Engineer: The target is the protease inhibitor Inh from Geothermobacter hydrogeniphilus: MRRPNHERGVARLLILLLLCATTVRAEEIPLGLTDLPRLAGQWQGDLTSCDQQDCVRWETGLRLNLEPGPPPTGRWHSESYRADWQSEMRFSGGKLLLRYRDLEIPFTLHRADDGHLRLEGSYRGHWLWFPRVNHIRLDKLPAGKNAP

The starting nanobody, numbered sequentially, is: QVQLVESGGGSVQAGGSLRLSCAASGRISDLFGVAWFRQAPGKERENVAVIPNPGDITYYAESVKGRFTISRDNAKNTVYLQMNSLKPEDTAVYYCAARRDPLADSSDERTYDYWGQGTQVTVSS

In silico complex, binder last:
């Protein structure tokens, strides 16, 4: 019955200057429809939700299978909540847009230092009237290491 | 497939208390969020309280804050709404709703996939 641990985010601006000086952000790779073969396959990562005070990791077992189609489709699975859903895929402004219900999440593609690919997306949400920003980070799994 | 059954509704005098229960057919620990909604006659349904998973943080509509408490008992697969200091404007049908999907906005009732049948609460002056 264990759920992902909460990680309390502390908004510190003064200490992070030294970390930013030594951190090289993974290079963003602009995306278009011709990148679909590179994106196809299994991705795994997490969903973190933040308000003004804290960040909480809501899911650490978030999976996405990007299928080239036709039509191109994202198939999601949440390990913690045993939920499945689907997104339509579009490309615009160098980003992958995944649409689900009334939500369209823009994702950017990055190459990490070790060469693996990572998708990052963010969107706004609410619990009642309390606004939150939700962050999704997905790492591409090696070919042949498929989720069931 | 999760079935939700509300109980505990009834009639009370203003200032009184009631506790509503929402029993789930599956494990409530597998649900991302559980909420109570209410609908008064001639009004739109409104979200009054939410308990996400994990259950450390609870959210309330301003109209009920300080009077209502949402809580969860995983062992009994039940979510509760303790309603104190009831007022006539709290008169409504109360619905328990749940969702597994962690992506959607919890304030939008369309994001809740499972709904109970509702239980009537009537507060007389």
């Amino acid at each position: 019955m264990r759920r992902p641990n909460h990680e309390r985010g502390v908004a510190r601006l003064l200490i992070l200057l030294l970390l930013c000086a030594t951190t090289v952000r993974a290079e963003e790779i602009p995306l278009g429809l011709t990148d679909l073969p590179r994106l196809a396959g299994q991705w795994q990562g997490d969903l973190t939700s933040c308000d003004q005070q804290d960040c909480v990791r809501w899911e650490t077992g978030l999976r996405l299978n990007l299928e080239p189609g036709p039509p191109p489709t994202g198939r999601w699975h949440s390990e913690s909540y045993r939920a499945d859903w689907q997104s339509e895929m579009r490309f615009s402004g160098g980003k992958l847009l995944l649409r689900y219900r009334d939500l369209e999440i823009p994702f950017t593609l990055h190459r990490a230092d070790d060469g693996h690919l990572r998708l990052e997306g963010s969107y706004r949400g609410h619990w009642l009237w309390f606004p939150r920003v939700n962050h999704i980070r997905l790492d591409k799994l090696p070919a042949g290491k498929n989720a069931p | 497939q999760v079935q939700l059954v509300e109980s505990g509704g009834g009639s009370v005098q203003a200032g009184g208390s009631l506790r509503l229960s929402c029993a789930a057919s599956g494990r409530i620990s597998d649900l991302f969020g559980v909420a109570w909604f209410r609908q008064a006659p001639g009004k739109e349904r409104e979200n009054v309280a939410v308990i996400p998973n994990p259950g450390d943080i609870t959210y309330y509509a301003e109209s009920v804050k300080g009077r209502f408490t949402i809580s969860r008992d995983n062992a009994k697969n039940t979510v509760y709404l303790q309603m104190n200091s009831l007022k006539p404007e709290d008169t409504a049908v109360y619905y328990c709703a749940a969702r597994r999907d962690p992506l959607a906005d919890s304030s939008d009732e369309r994001t809740y996939d499972y709904w109970g049948q509702g239980t009537q609460v009537t507060v007389s002056s």

Analyst: All structures and outcomes here are model predictions, not measurements.

Engineer: Binder Asn53 and Leu103 hydrogen-bond to target Tyr81 and Tyr123 respectively, and binder Ser106 to target His126. Does Asn53→Ser/Leu103→Phe/Ser106→Pro impair binding?

Analyst: Yes, predicted binding falls sharply. No reliable pose emerges, and the mutations' effects can't be separated here.

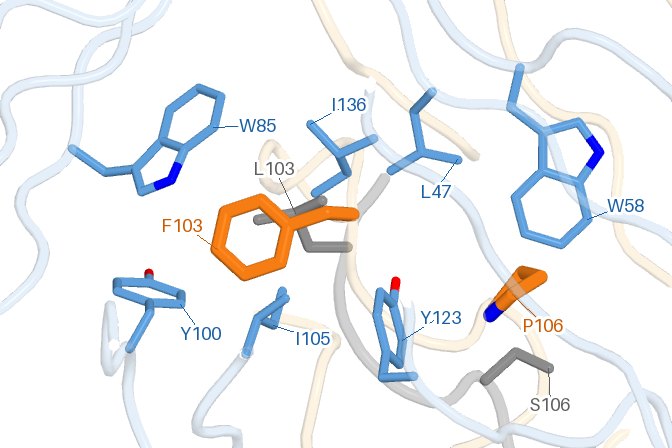
Leu103→Phe and Ser106→Pro near target Trp58, Trp85 and Tyr123, with old side chains gray, new ones orange and target residues blue. Each close-up shows one of several predicted models, with close polar atoms joined by dashes; the text goes by what most predictions agree on, which may be fewer bonds.

Engineer: Is Ser106→Pro alone, replacing that partner of target His126, worth keeping?

Analyst: No, predicted binding plunges and the pose is again uncertain. Proline lacks an amide hydrogen and restricts the backbone, which may distort CDR3.

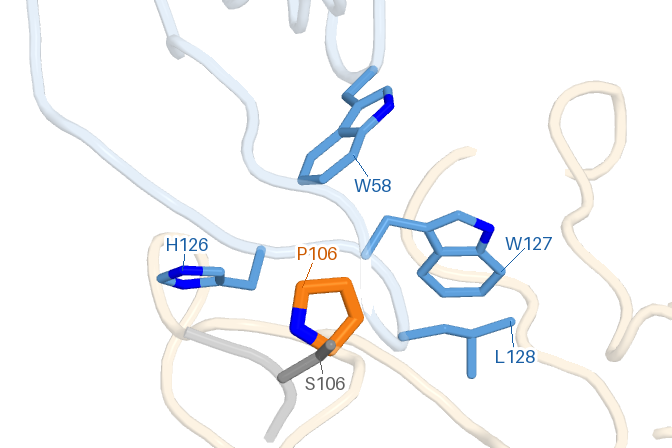
Ser106→Pro near target His126 and Trp127.

Engineer: Binder Phe32 lies against target Trp58, Tyr81 and Trp127, Arg100 grazes the target, and Ser29 has no steady partner. Which way does Ser29→Asn/Phe32→Met/Arg100→Met push binding?

Analyst: Far downward, by prediction. Both methionines keep the old partners, so contacts explain little; perhaps this aromatic patch prefers a ring.

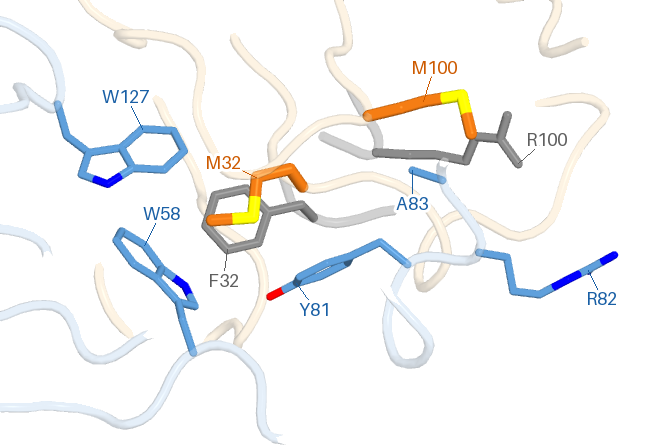
Phe32→Met and Arg100→Met near target Trp58, Tyr81 and Arg82.

Engineer: Binder Asp105 only brushes target Gly125 and His126. Does Asp105→Lys hurt?

Analyst: Yes, severely in the model, leaving no dependable pose. Charge reversal may be unwelcome on this arginine-rich surface.

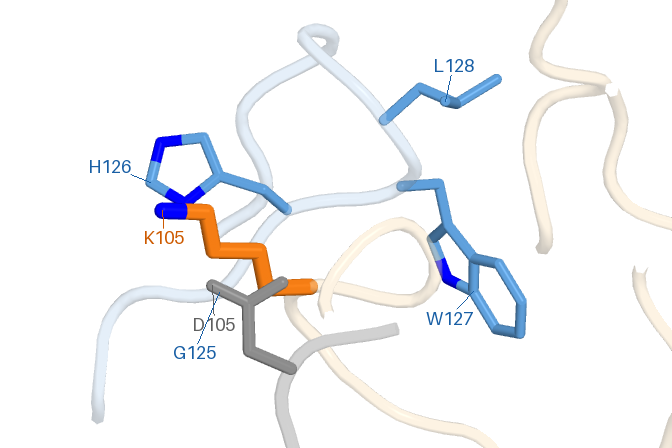
Asp105→Lys overlaid on the template's pose, near target Gly125 and His126.

Engineer: In CDR2, Pro52 meets target Trp127, Asn53 meets target Tyr81, and Pro54 has no steady contact. Would Pro52→Asn/Asn53→Arg/Pro54→Val be worth adopting?

Analyst: No, predicted binding declines steeply, without a trustworthy pose. Losing both prolines might loosen the loop.

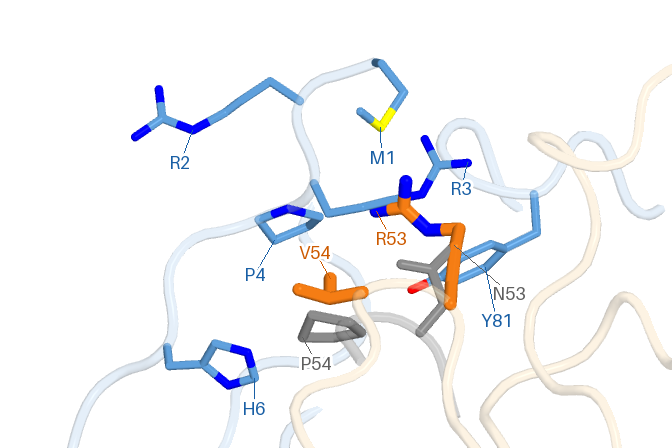
Asn53→Arg and Pro54→Val overlaid on the template's pose, near target Tyr81 and the target's N-terminus.

Engineer: Binder Phe32 sits in the aromatic patch, while Pro102 and Leu103 contact target Leu47 and Trp85. Where does Phe32→Leu/Pro102→Glu/Leu103→Ile take binding?

Analyst: Far down, the model says, with no convincing pose. Putting glutamate among hydrophobic residues is one plausible cost.

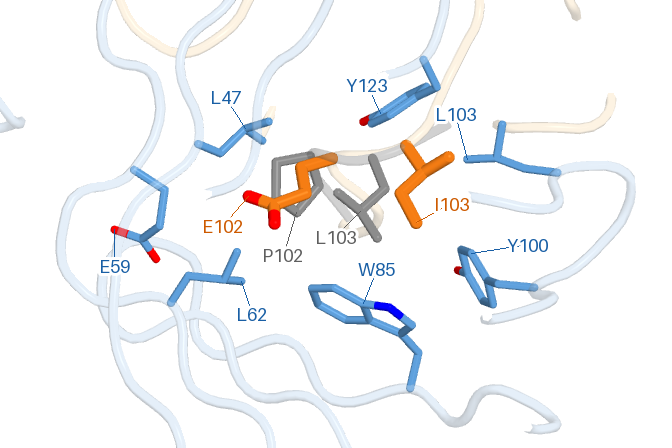
Leu103→Ile and Pro102→Glu overlaid on the template's pose, near target Leu47 and Trp85.

Engineer: Binder Tyr112 hardly reaches target Trp127. Does Tyr112→Ala impair binding?

Analyst: Yes, the predicted loss is large and the pose uncertain. So faint a contact can't explain that; the ring may brace CDR3.

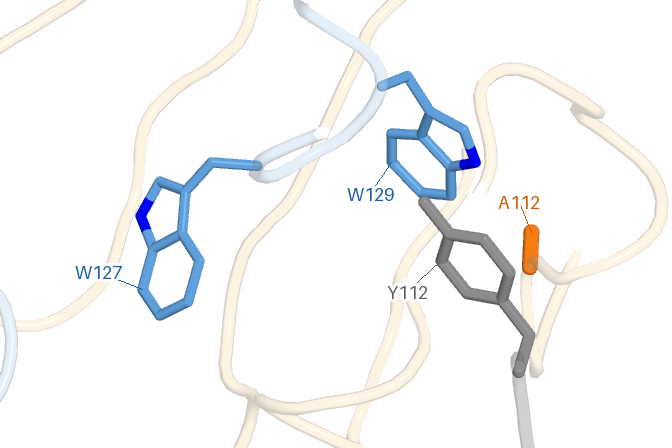
Tyr112→Ala near target Trp127 and Trp129.

Engineer: Binder Pro52 meets target Trp127, Ile57 has no steady partner, and Leu103 contacts target Leu47, Trp85 and Tyr123. Is Pro52→Ile/Ile57→Arg/Leu103→Phe worth keeping?

Analyst: Yes, predicted binding improves, and this becomes the template. Ile52 adds target Trp58, and Arg57 forms a salt bridge with target Asp54, though near target Arg132. Phe103 loses the Tyr123 hydrogen bond but nestles among target Leu47, Trp76, Trp85, Tyr100, Leu103, Ile105 and Ile136. Fuller hydrophobic packing and charge pairing may both help; no mutation earns sole credit.

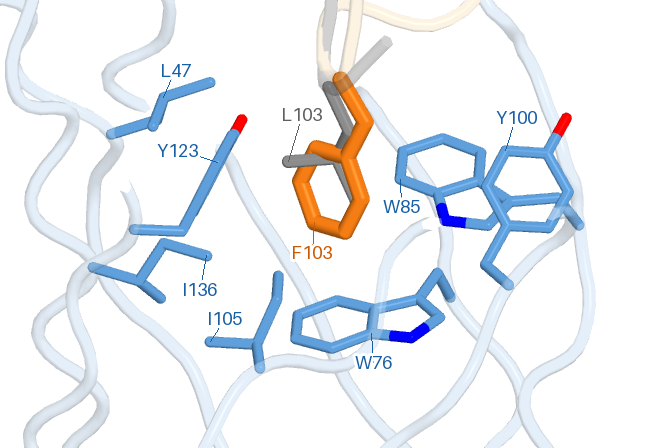
Leu103→Phe among target Leu47, Trp76, Trp85 and Tyr100.

Engineer: Binder Leu31 skims target Tyr81, Pro54 rests against target Trp58, and Asp101 hydrogen-bonds to target Tyr100. Which way does Leu31→Val/Pro54→Val/Asp101→Phe move binding?

Analyst: Sharply downward, as modelled. The valines keep the old contacts, but Phe101 cannot make that hydrogen bond, and Phe103 also loses target Tyr100, plausibly contributing.

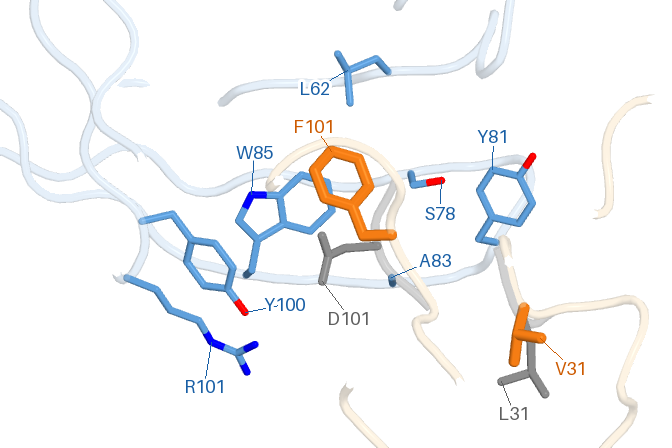
Asp101→Phe and Leu31→Val near target Tyr81, Trp85 and Tyr100.

Engineer: Binder Ser29 grazes target Tyr81, Phe32 holds the aromatic patch, and Arg99 faces the like-charged target Arg101. Does Ser29→Val/Phe32→Ile/Arg99→Glu weaken binding?

Analyst: Yes, greatly, in the prediction. Glu99 gains a salt bridge with target Arg101, but Ile32 loses target Trp127 and Pro102 loses target Leu47. Poorer packing may outweigh the charge pair.

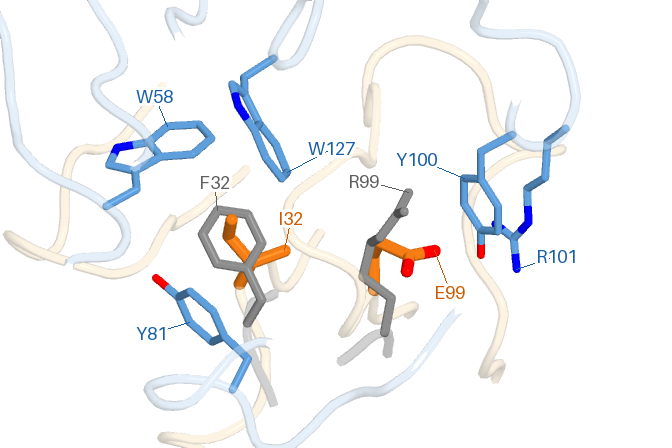
Phe32→Ile and Arg99→Glu near target Trp58, Arg101 and Trp127.

Engineer: Binder Asn53 now lies against target Tyr81 without its hydrogen bond. Would Asn53→Gly be worth adopting?

Analyst: Yes, predicted binding improves, making this the template. Gly53 scarcely reaches Tyr81, while binder Arg100 settles against it and Asp105 gains target Leu103 and Tyr123. Binder Ser106 loses its backbone bond to target His126. Removing the side chain perhaps lets the loops reseat.

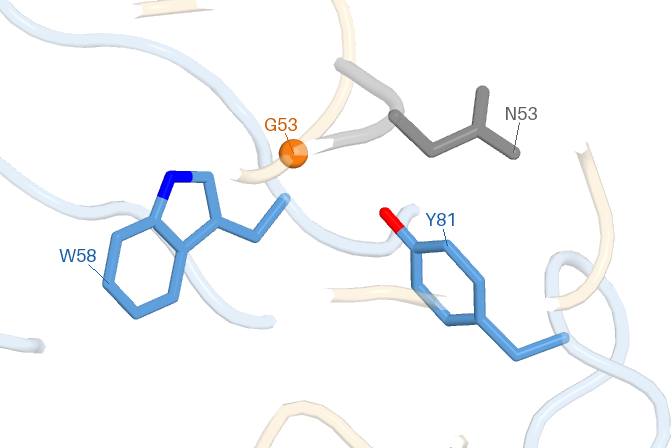
Asn53→Gly near target Trp58 and Tyr81.

Engineer: Binder Ser106 now only brushes target His126 and Trp127. Where does Ser106→Pro send binding on this template?

Analyst: Far downward in the model. Proline gains target Trp58, Trp127 and Phe130, but binder Val50 and Ile52 lose Trp127. This suggests altered loop shape matters more than serine's own bonds.

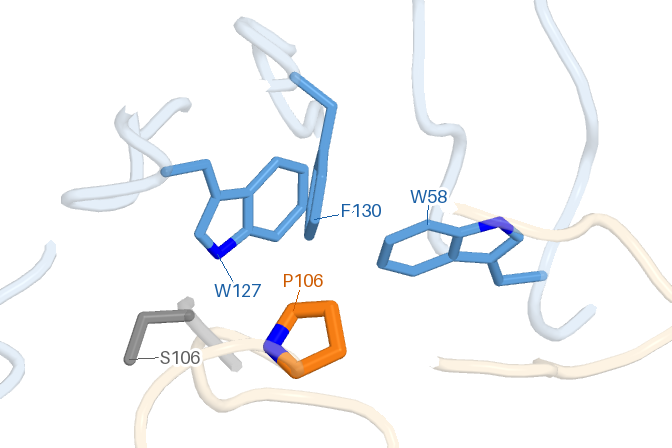
Ser106→Pro near target Trp58, Trp127 and Phe130, with the template overlaid on the new pose.

Engineer: Binder Ala104 lightly contacts target Leu103, Tyr123, Trp127 and Asn134. Does Ala104→Gly impair binding?

Analyst: Yes, predicted binding drops. Binder Arg100 and Asp105 lose their recently gained packing, perhaps because glycine loosens CDR3.

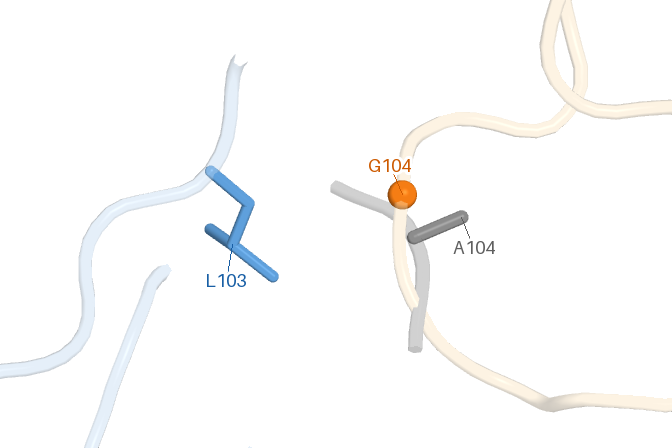
Ala104→Gly beside target Leu103.

Engineer: Binder Gly33 has no steady partner, and Ala104 and Ser106 make only those light contacts. Is Gly33→Ala/Ala104→Gly/Ser106→Pro worth keeping?

Analyst: No, predicted binding declines, though less than with proline alone. Pro106 meets target Trp58, but binder Pro54 loses it and Ile52 loses target Trp127. Glycine might partly accommodate proline, though Ala33 could also matter.

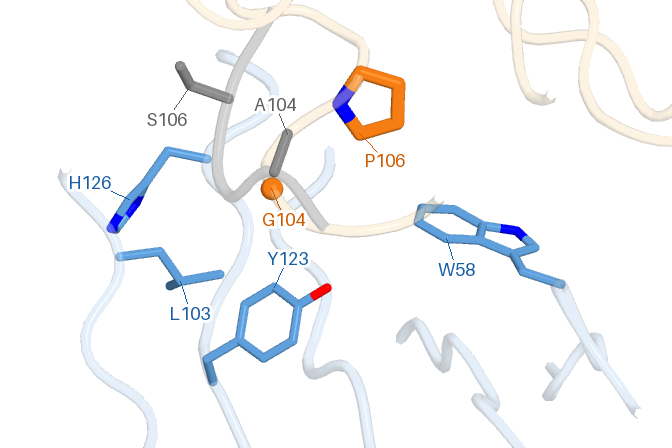
Ala104→Gly and Ser106→Pro near target Trp58, Tyr123 and His126.

Engineer: Binder Arg27 and Arg99 sit near target Arg82 and Arg101 respectively, and Asp113 forms a salt bridge with the latter. Which way does Arg27→His/Arg99→Asn/Asp113→Asn push binding?

Analyst: Steeply down, by prediction. The like-charge pairings disappear, but so do the salt bridge and binder Arg100's packing, which may matter more.

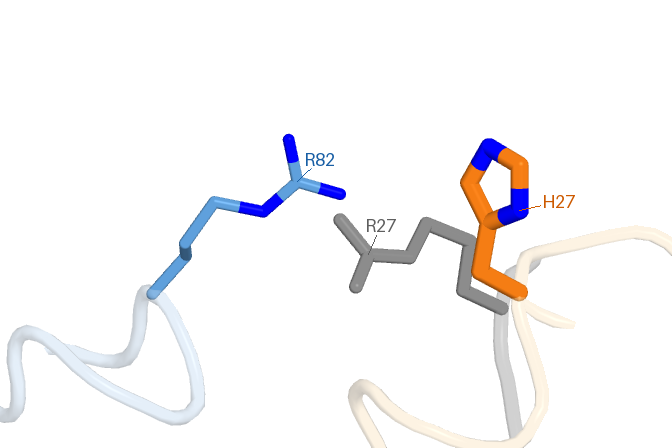
Arg27→His beside target Arg82.

Engineer: Binder Asp101 contacts target Trp85 and hydrogen-bonds to target Tyr100. Does Asp101→Ala hurt?

Analyst: Yes, modelled binding weakens. Alanine keeps Trp85 but loses Tyr100, and binder Arg100 and Pro102 lose packing with target Tyr81. The hydrogen bond probably helps position the loop.

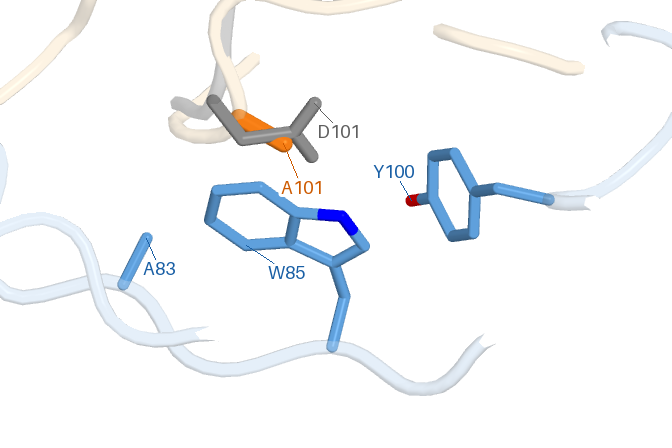
Asp101→Ala near target Ala83, Trp85 and Tyr100.

Engineer: Binder Arg99 and Asp113 flank target Arg101, while Arg100 contacts target Ala83 and hydrogen-bonds to the Tyr81 backbone. Would Arg99→Lys/Arg100→Thr/Asp113→Leu be worth adopting?

Analyst: No, predicted binding falls heavily. Thr100 only grazes its partners and Leu113 cannot form the salt bridge; either loss could contribute.

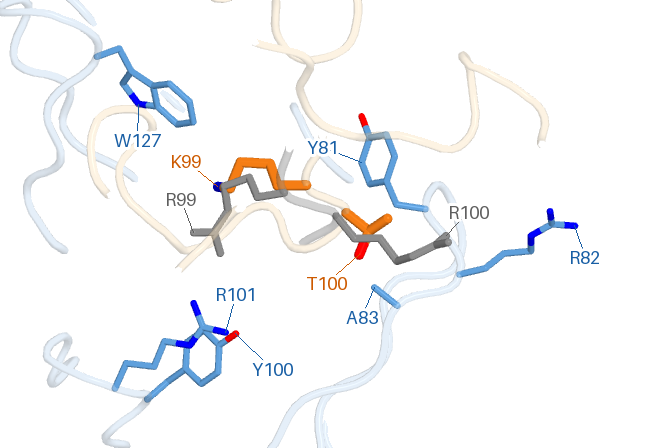
Arg100→Thr and Arg99→Lys near target Tyr81, Ala83 and Arg101.

Engineer: Which design comes out best?

Analyst: The template carrying Pro52→Ile/Asn53→Gly/Ile57→Arg/Leu103→Phe, predicted to bind far better than the start, with a confidently modelled interface: QVQLVESGGGSVQAGGSLRLSCAASGRISDLFGVAWFRQAPGKERENVAVIIGPGDRTYYAESVKGRFTISRDNAKNTVYLQMNSLKPEDTAVYYCAARRDPFADSSDERTYDYWGQGTQVTVSS

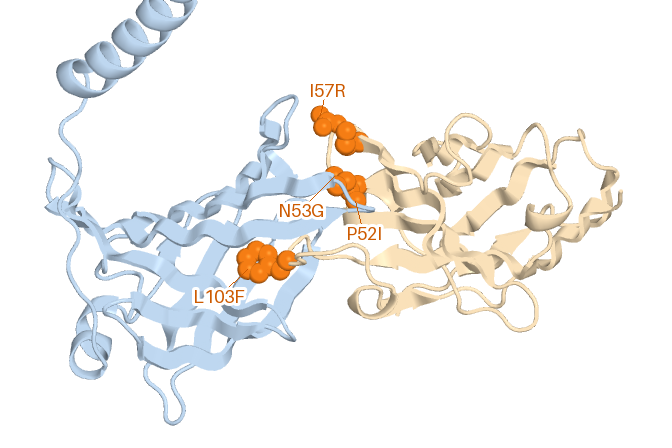
The final complex, target pale blue and binder pale orange, with side chains that differ from the start as orange spheres.

Engineer: What does this target want from a binder?

Analyst: The predictions favor a hydrophobic core, with binder Pro102 and Phe103 against the target surface around Leu47, Trp85 and Tyr100. Binder Phe32, Ile52 and Tyr59 cover the patch formed by target Trp58, Tyr81 and Trp127, with glycine preferred over asparagine at 53.

Around these, they favor polar anchors: binder Asp101 to target Tyr100, Arg100 to the target Tyr81 backbone, Arg57 to target Asp51 and Asp54, and Asp113 to target Arg101. Of these, only Asp101 is changed in isolation.

They disfavor proline at 106, glycine at 104, lysine at 105 and alanine at 112, so even lightly contacting CDR3 residues deserve care. Relieving like-charge pairings brings no predicted gain in variants that also sacrifice packing or a salt bridge.